# A nanobody against a Citrobacter cronae head-tail connector protein

Let us begin with a glutamate. It sits on a helix of our target, the head-tail connector protein of Citrobacter cronae, and the starting nanobody surrounds it with small side chains and serine hydrogen bonds.

Here is the target: MSTTIEKLRAQCRIDADDTTEDEMLLLYYGAATRKAENYINRKLYEGDVPDTDPDGLKIADDILLALML

And here is the starting nanobody: EVQLVESGGGLVRAGGSLRLSCAASLRSSSSRTYIMGWFRQDPGKEREFVAAINMNKGSTSYPDSVKGRFTISKDNARNAVYLQMNNLKPEDTAVYYCAVLVIDTVVRRLPLYWGQGTQVTVSS

Every structure and binding effect we discuss is computed, and none is measured. Numbering runs sequentially along each chain, without an antibody scheme.

That glutamate is the target's Glu23, and it mainly faces the nanobody's second binding loop, CDR2. The target helix continues through a largely nonpolar stretch, from Met24 to Ala31, covered by framework and loop residues. The nanobody's CDR3 also reaches a target loop running from Lys43 to Gly47. All substitutions are in the nanobody, and each design is built on the current lead, which stays until something beats it.

1. We try tryptophan in place of Ser59 and of Arg109, tyrosine in place of Leu101, and glutamine in place of Tyr113. In the prediction, this seems to hurt binding badly. Ser59 normally hydrogen-bonds to target Glu23, and Arg109 forms a salt bridge with target Glu37, which neutral tryptophan cannot do. The variant has no reliable pose, so its new contacts are unknown and any explanation is inference.

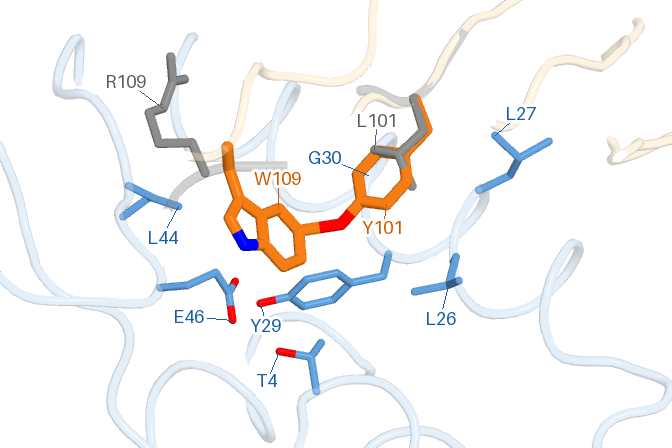
Trp109 and Tyr101 overlaid on the lead's pose near target Leu26 and Leu44, with old side chains gray, new ones orange and target residues blue. These views use one predicted model apiece and draw its polar contacts as dashes; the text follows the consensus of the predictions, so the two can differ.

2. Next come tyrosine in place of Ser59, phenylalanine in place of Leu101, threonine in place of Arg108, and glutamine in place of Leu112. Predicted binding heads steeply downward. In the lead, Leu112 lies against target Leu27, Gly30 and Ala31. A polar amide probably suits that greasy patch poorly, although we cannot separate the substitutions.

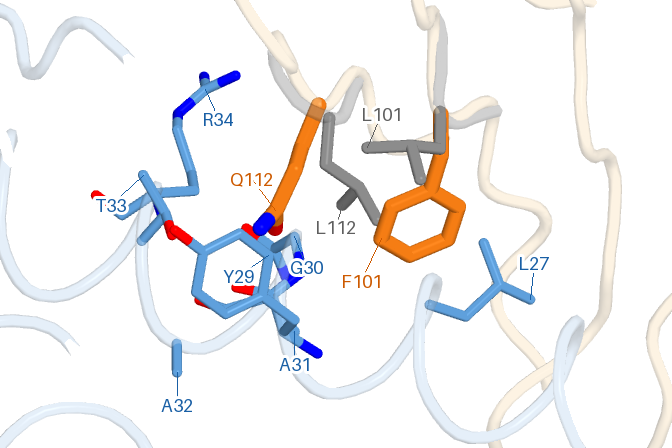
Gln112 and Phe101 overlaid near target Leu27, Gly30 and Ala31.

3. With aspartate in place of Gly37 and lysine in place of Ser59, the computed strength of binding shrinks drastically. Lysine might in principle pair with target Glu23, but may be too long for serine's spot. Gly37 grazes target Leu27, so aspartate could also bury a charge beside a hydrophobic residue.

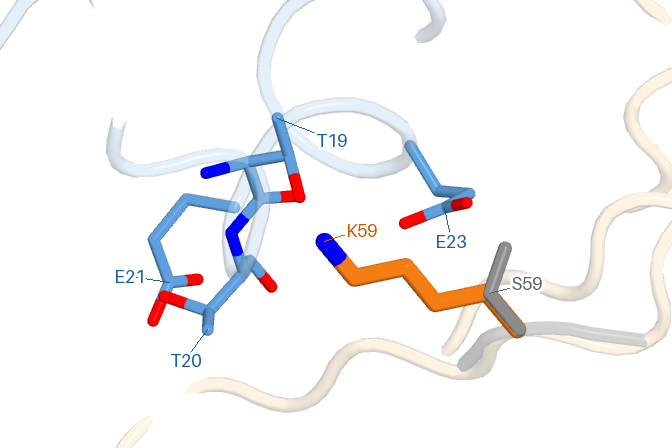
Lys59 overlaid near target Thr20 and Glu23.

4. Take aspartate in place of Thr60, isoleucine in place of Leu110, alanine in place of Leu112, and glycine in place of Tyr113. Predicted affinity goes far down. Thr60 and Tyr113 only brush the target, whereas Leu110 rests on target Tyr29 and Glu46 and Leu112 covers the helix. Disturbed packing at those leucines is a plausible cause.

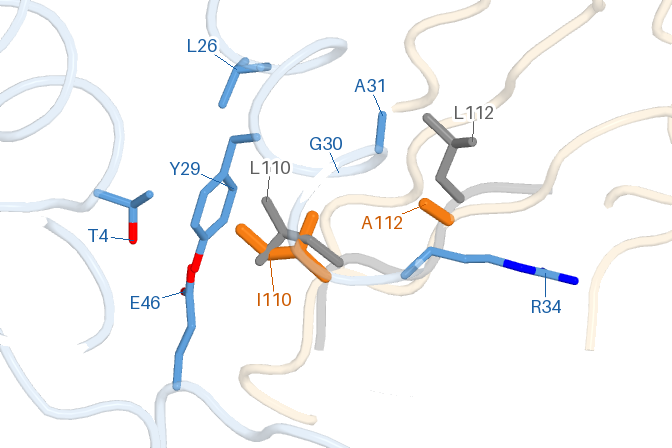
Ile110 and Ala112 with target Tyr29, Gly30 and Glu46.

5. When threonine in place of Arg109 and alanine in place of Leu112 enter the current lead, modelled binding is greatly weakened. Besides its salt bridge, Arg109 leans on target Lys43 and Tyr45 and hydrogen-bonds to the backbone of target Leu44. Shortening both side chains probably loosens CDR3 from the loop and the helix together.

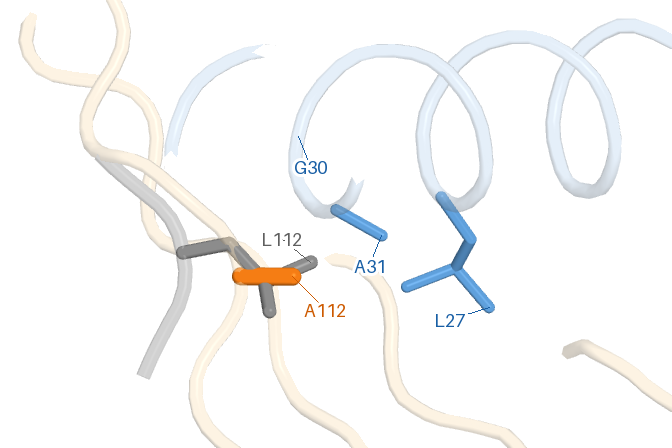
Ala112 with target Leu27, Gly30 and Ala31.

6. This design has leucine in place of Ile35, histidine in place of Ala52, tyrosine in place of Arg108, and glutamate in place of Arg109. It is expected to bind far less strongly. Ile35 and Ala52 both fit against target Glu23 and Leu27, where histidine may lack room. Glutamate at 109 would also face a like charge in target Glu37.

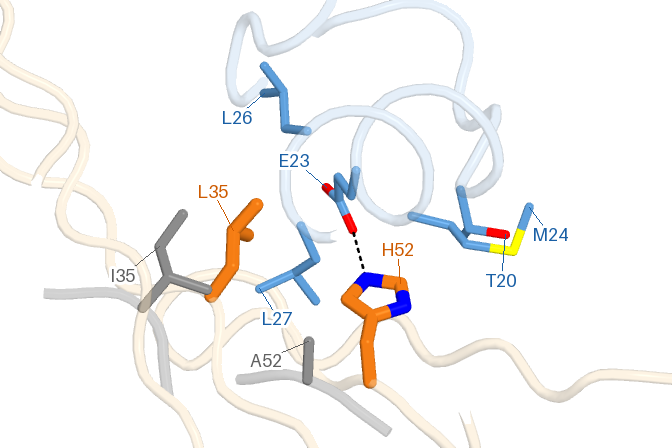
His52 and Leu35 with target Glu23, Leu26 and Leu27.

7. Now we have glycine in place of Ala52, phenylalanine in place of Asn54, valine in place of Ser59, and arginine in place of Tyr113. The combination seems to hurt predicted binding severely. Ala52, Asn54 and Ser59 all meet target Glu23. Their replacements offer no side-chain hydrogen bonds, which may leave its carboxylate short of partners.

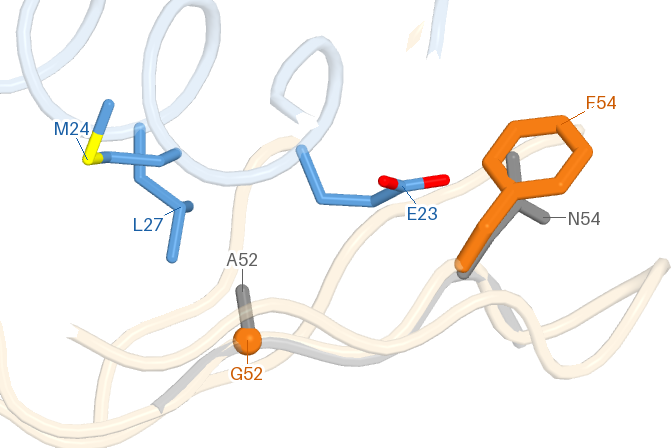
Gly52 and Phe54 overlaid near target Glu23, Met24 and Leu27.

8. Consider leucine in place of Ala52, glutamine in place of Leu101, tyrosine in place of Arg109, and lysine in place of Leu110. The computed direction for binding is sharply downward. Leu101 and Leu110 give target Leu26 and Tyr29, respectively, nonpolar partners. Making both polar while giving up the salt bridge could explain the fall.

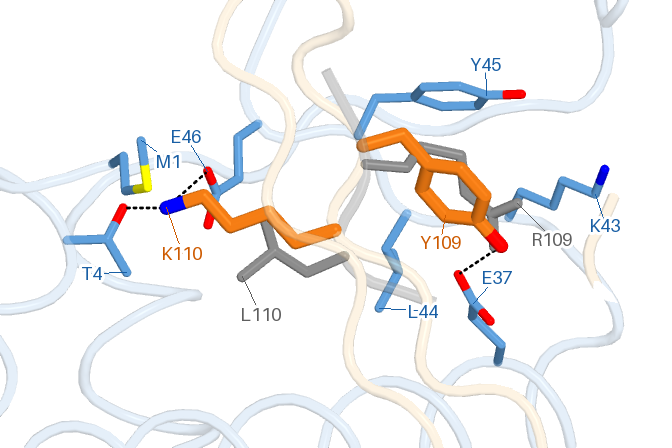
Tyr109 and Lys110 with target Glu37, Tyr45 and Glu46.

9. With valine in place of Leu110 and phenylalanine in place of Leu112, the predicted strength of binding grows. Valine keeps the contacts with target Tyr29 and Glu46. Phenylalanine still covers target Leu27, Gly30 and Ala31, and adds packing against target Arg34 to an existing backbone hydrogen bond, while the nanobody's Phe49 loses touch with target Leu27. Glycine and alanine leave a shallow surface that plausibly suits a flat ring, though either substitution may contribute. Both carry forward in the current lead.

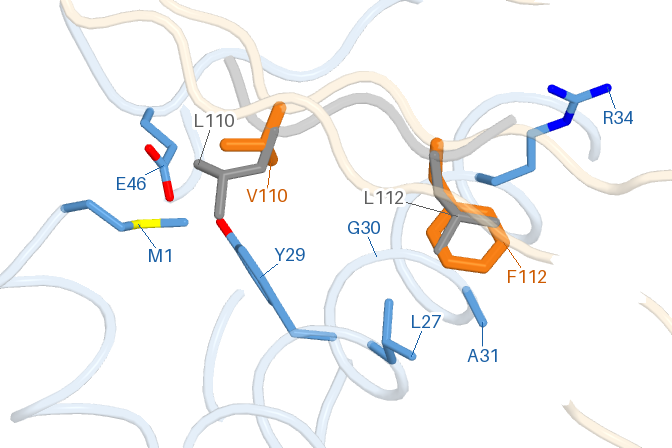
Phe112 and Val110 with target Tyr29, Gly30, Ala31 and Arg34.

10. We try arginine in place of Gly37, glycine in place of Ser59, tryptophan in place of Arg109, and leucine in place of Val110. Modelled affinity drops a long way. Leucine merely restores the starting residue. Suspicion therefore falls on removing the polar partners of target Glu23 and Glu37, or on crowding target Leu27 with arginine.

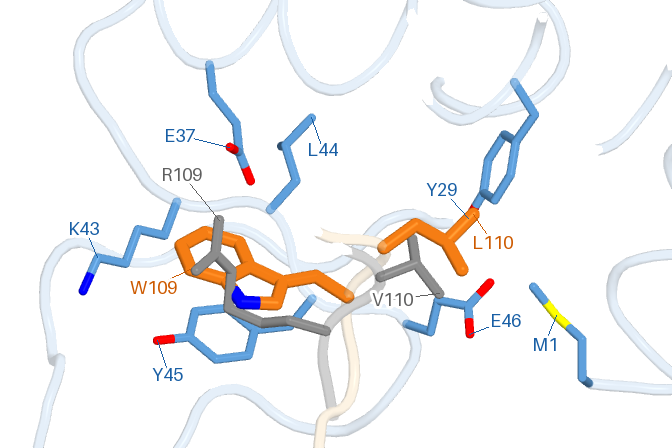
Trp109 and Leu110 overlaid near target Tyr29, Glu37 and Tyr45.

11. When the lead takes histidine in place of Ser59, valine in place of Thr60, phenylalanine in place of Ile103, and asparagine in place of Phe112, predicted binding is much weakened. Ile103 touches target Met1 in this lead, but the variant cannot be placed with confidence. Small, polar asparagine probably fails to cover the helix, and histidine may crowd target Glu23.

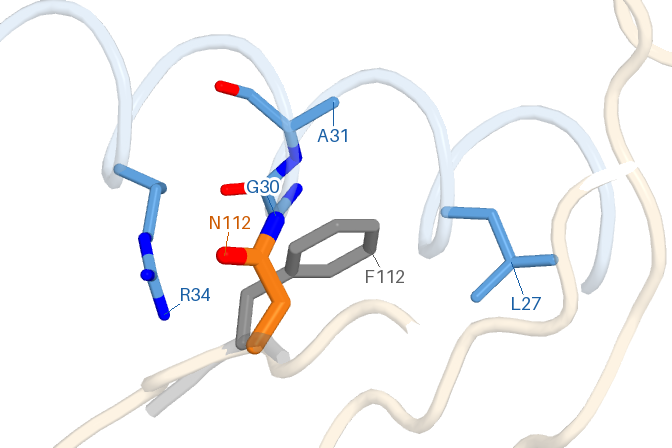
Asn112 overlaid near target Leu27, Gly30 and Arg34.

12. Next come threonine in place of Val107, lysine in place of Arg108, leucine in place of Pro111, and tryptophan in place of Tyr113. This design is expected to bind more strongly. Lys108 keeps the backbone-to-backbone hydrogen bond with target Glu46 and the contact with target Gly47, and now lies against target Tyr45, which Thr107 also brushes. Leu111 makes no lasting contact, and Trp113, like the tyrosine, only skims target Arg34. Elsewhere, Ser61 gains packing with target Glu23 and Val110 with target Thr33, while Arg109's charge no longer sits close to that of target Lys43. The gain may reflect a general settling of the interface. All four substitutions join the current lead.

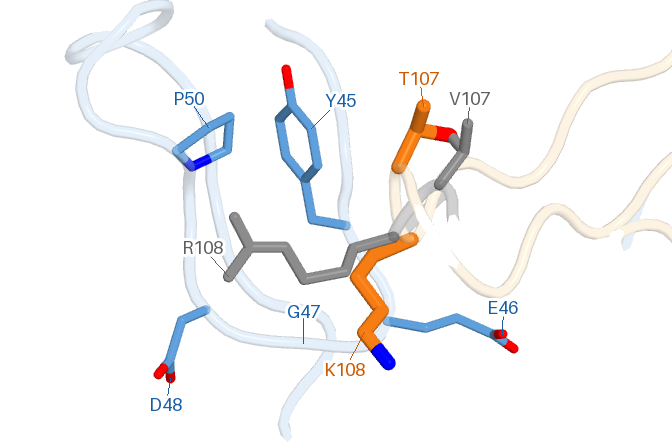
Lys108 and Thr107 with target Tyr45, Glu46 and Gly47.

13. Take glycine in place of Ile103, valine in place of Arg109, phenylalanine in place of Val110, and alanine in place of Phe112. This seems to do great harm to computed binding. Ile103 is by now a marginal contact, but Arg109 and Phe112 each meet several target residues. A ring at 110 apparently cannot make up for them, and may itself fit poorly.

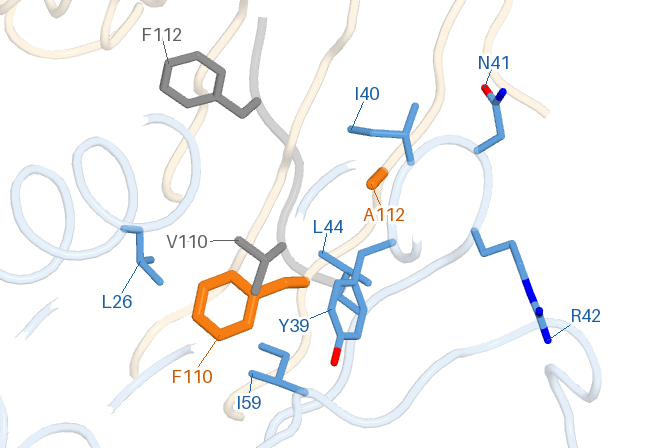
Phe110 and Ala112 with target Leu26, Tyr39 and Leu44.

14. Here we have tyrosine in place of Arg109 and alanine in place of Phe112. Predicted binding moves strongly downward. Tyrosine has bulk but no positive charge for target Glu37, and alanine's methyl group is unlikely to span target Leu27 to Arg34. Either loss might be enough.

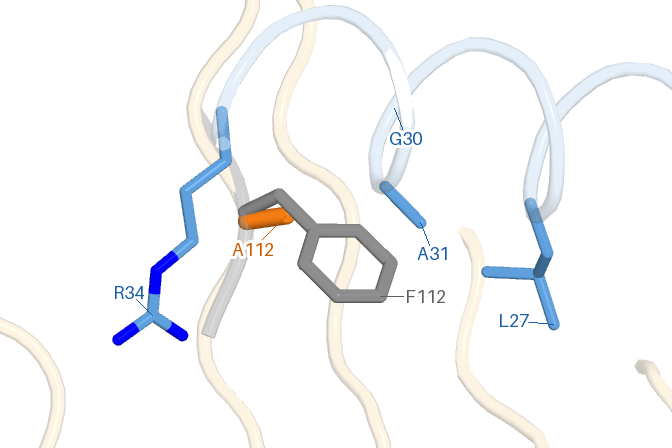
Ala112 overlaid near target Leu27, Ala31 and Arg34.

15. With isoleucine in place of Gly37 and of Thr107, valine in place of Ile53, and phenylalanine in place of Ser61, modelled binding strength shrinks greatly. Ser61 hydrogen-bonds to the target backbone at Thr20, Glu23 and Met24, and to that glutamate's side chain. The other replaced residues make only glancing contact, so swapping this hydroxyl for a bulky ring is the likeliest cause.

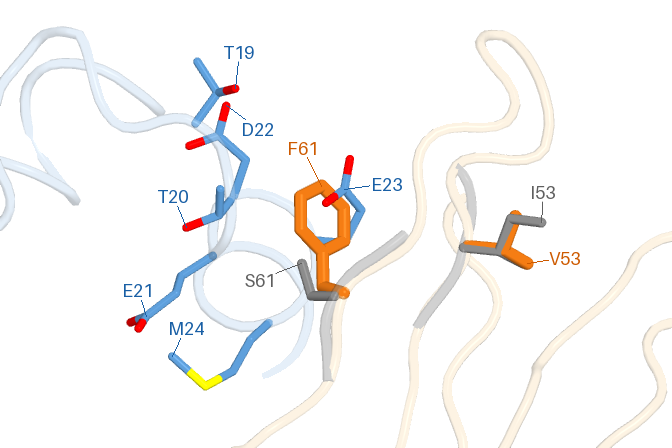
Phe61 and Val53 overlaid near target Thr20, Glu23 and Met24.

16. With arginine in place of Lys108 and isoleucine in place of Phe112, predicted affinity goes down sharply. Arginine makes the same backbone bond to target Glu46 in earlier leads, which points toward isoleucine. Since leucine serves at 112 in the starting design, shape may matter as well as hydrophobicity: isoleucine branches closer to the backbone and may lie awkwardly on the helix.

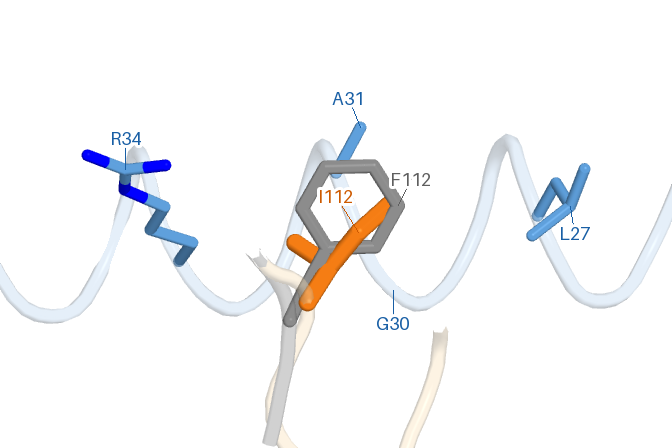
Ile112 overlaid near target Gly30, Ala31 and Arg34.

17. When we introduce leucine in place of Ile103 and asparagine in place of Phe112, computed binding is severely weakened. The first is a conservative change to a residue that just grazes target Leu26 and Glu46. The second trades a broad nonpolar face for an amide, and probably costs more.

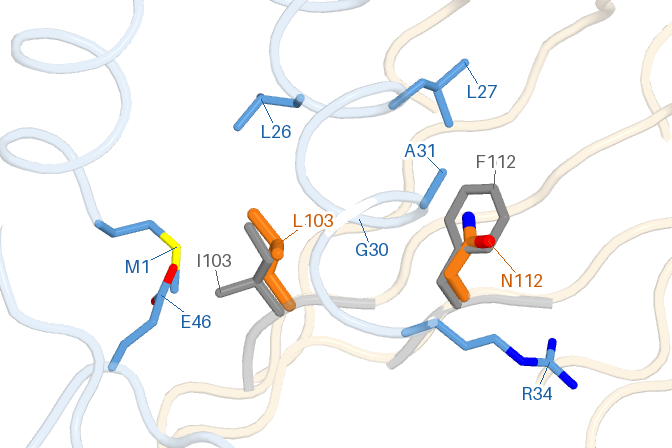
Asn112 and Leu103 with target Leu26, Leu27 and Gly30.

18. A design with proline in place of Ala52 and valine in place of Phe112 is predicted to bind much less strongly. Proline could distort CDR2 beside target Glu23 and Leu27. Valine branches like isoleucine and has even less reach. Without a trustworthy pose, we cannot divide the blame.

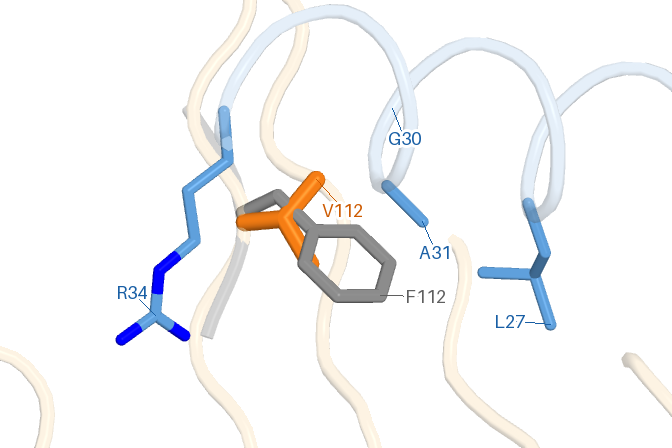
Val112 overlaid near target Leu27, Gly30 and Ala31.

19. Consider arginine in place of Ala52 and glycine in place of Leu101. The pair seems to hurt modelled binding heavily, and the lead stands. Arginine complements the charge of target Glu23 but probably overfills alanine's space, while glycine leaves no side chain to meet target Leu26.

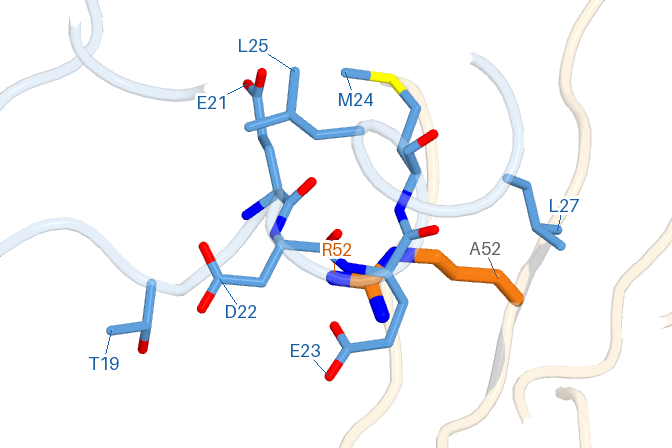
Arg52 overlaid near target Glu23, Met24 and Leu27.

The best overall is design 12, which carries Thr107, Lys108, Val110, Leu111, Phe112 and Trp113, all in CDR3. It is predicted to bind far better than the start, with moderate confidence in the modelled interface.

Its sequence is: EVQLVESGGGLVRAGGSLRLSCAASLRSSSSRTYIMGWFRQDPGKEREFVAAINMNKGSTSYPDSVKGRFTISKDNARNAVYLQMNNLKPEDTAVYYCAVLVIDTVTKRVLFWWGQGTQVTVSS

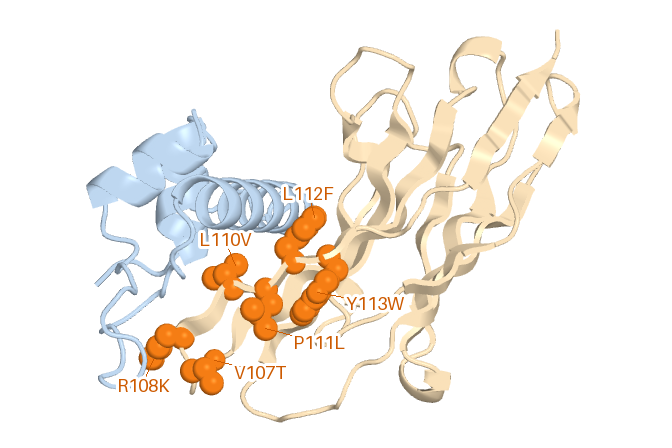
The whole final complex, with the target pale blue, the nanobody pale orange and side chains that differ from the start as orange spheres.

So what does this target want? Substitutions always come in groups here, so each preference is an inference. Around target Glu23, the predictions favor small nanobody residues: alanine at 52 and hydrogen-bonding serines at 59 and 61. Along the helix, they favor nonpolar cover from the nanobody's Ile35, Phe39, Phe49, Leu101, Val110 and Trp114, with Phe112 lying over target Gly30 and Ala31. At the target loop, they favor Lys108, with its backbone bond to target Glu46, and Arg109, which also reaches target Glu37.

The predictions argue against bulk at nanobody positions 37, 52, 59 and 61, against giving up the serine hydroxyls or the positive charge at 109, and against small, polar or beta-branched side chains at 112. They favor keeping those polar anchors intact while refining how CDR3 packs around them.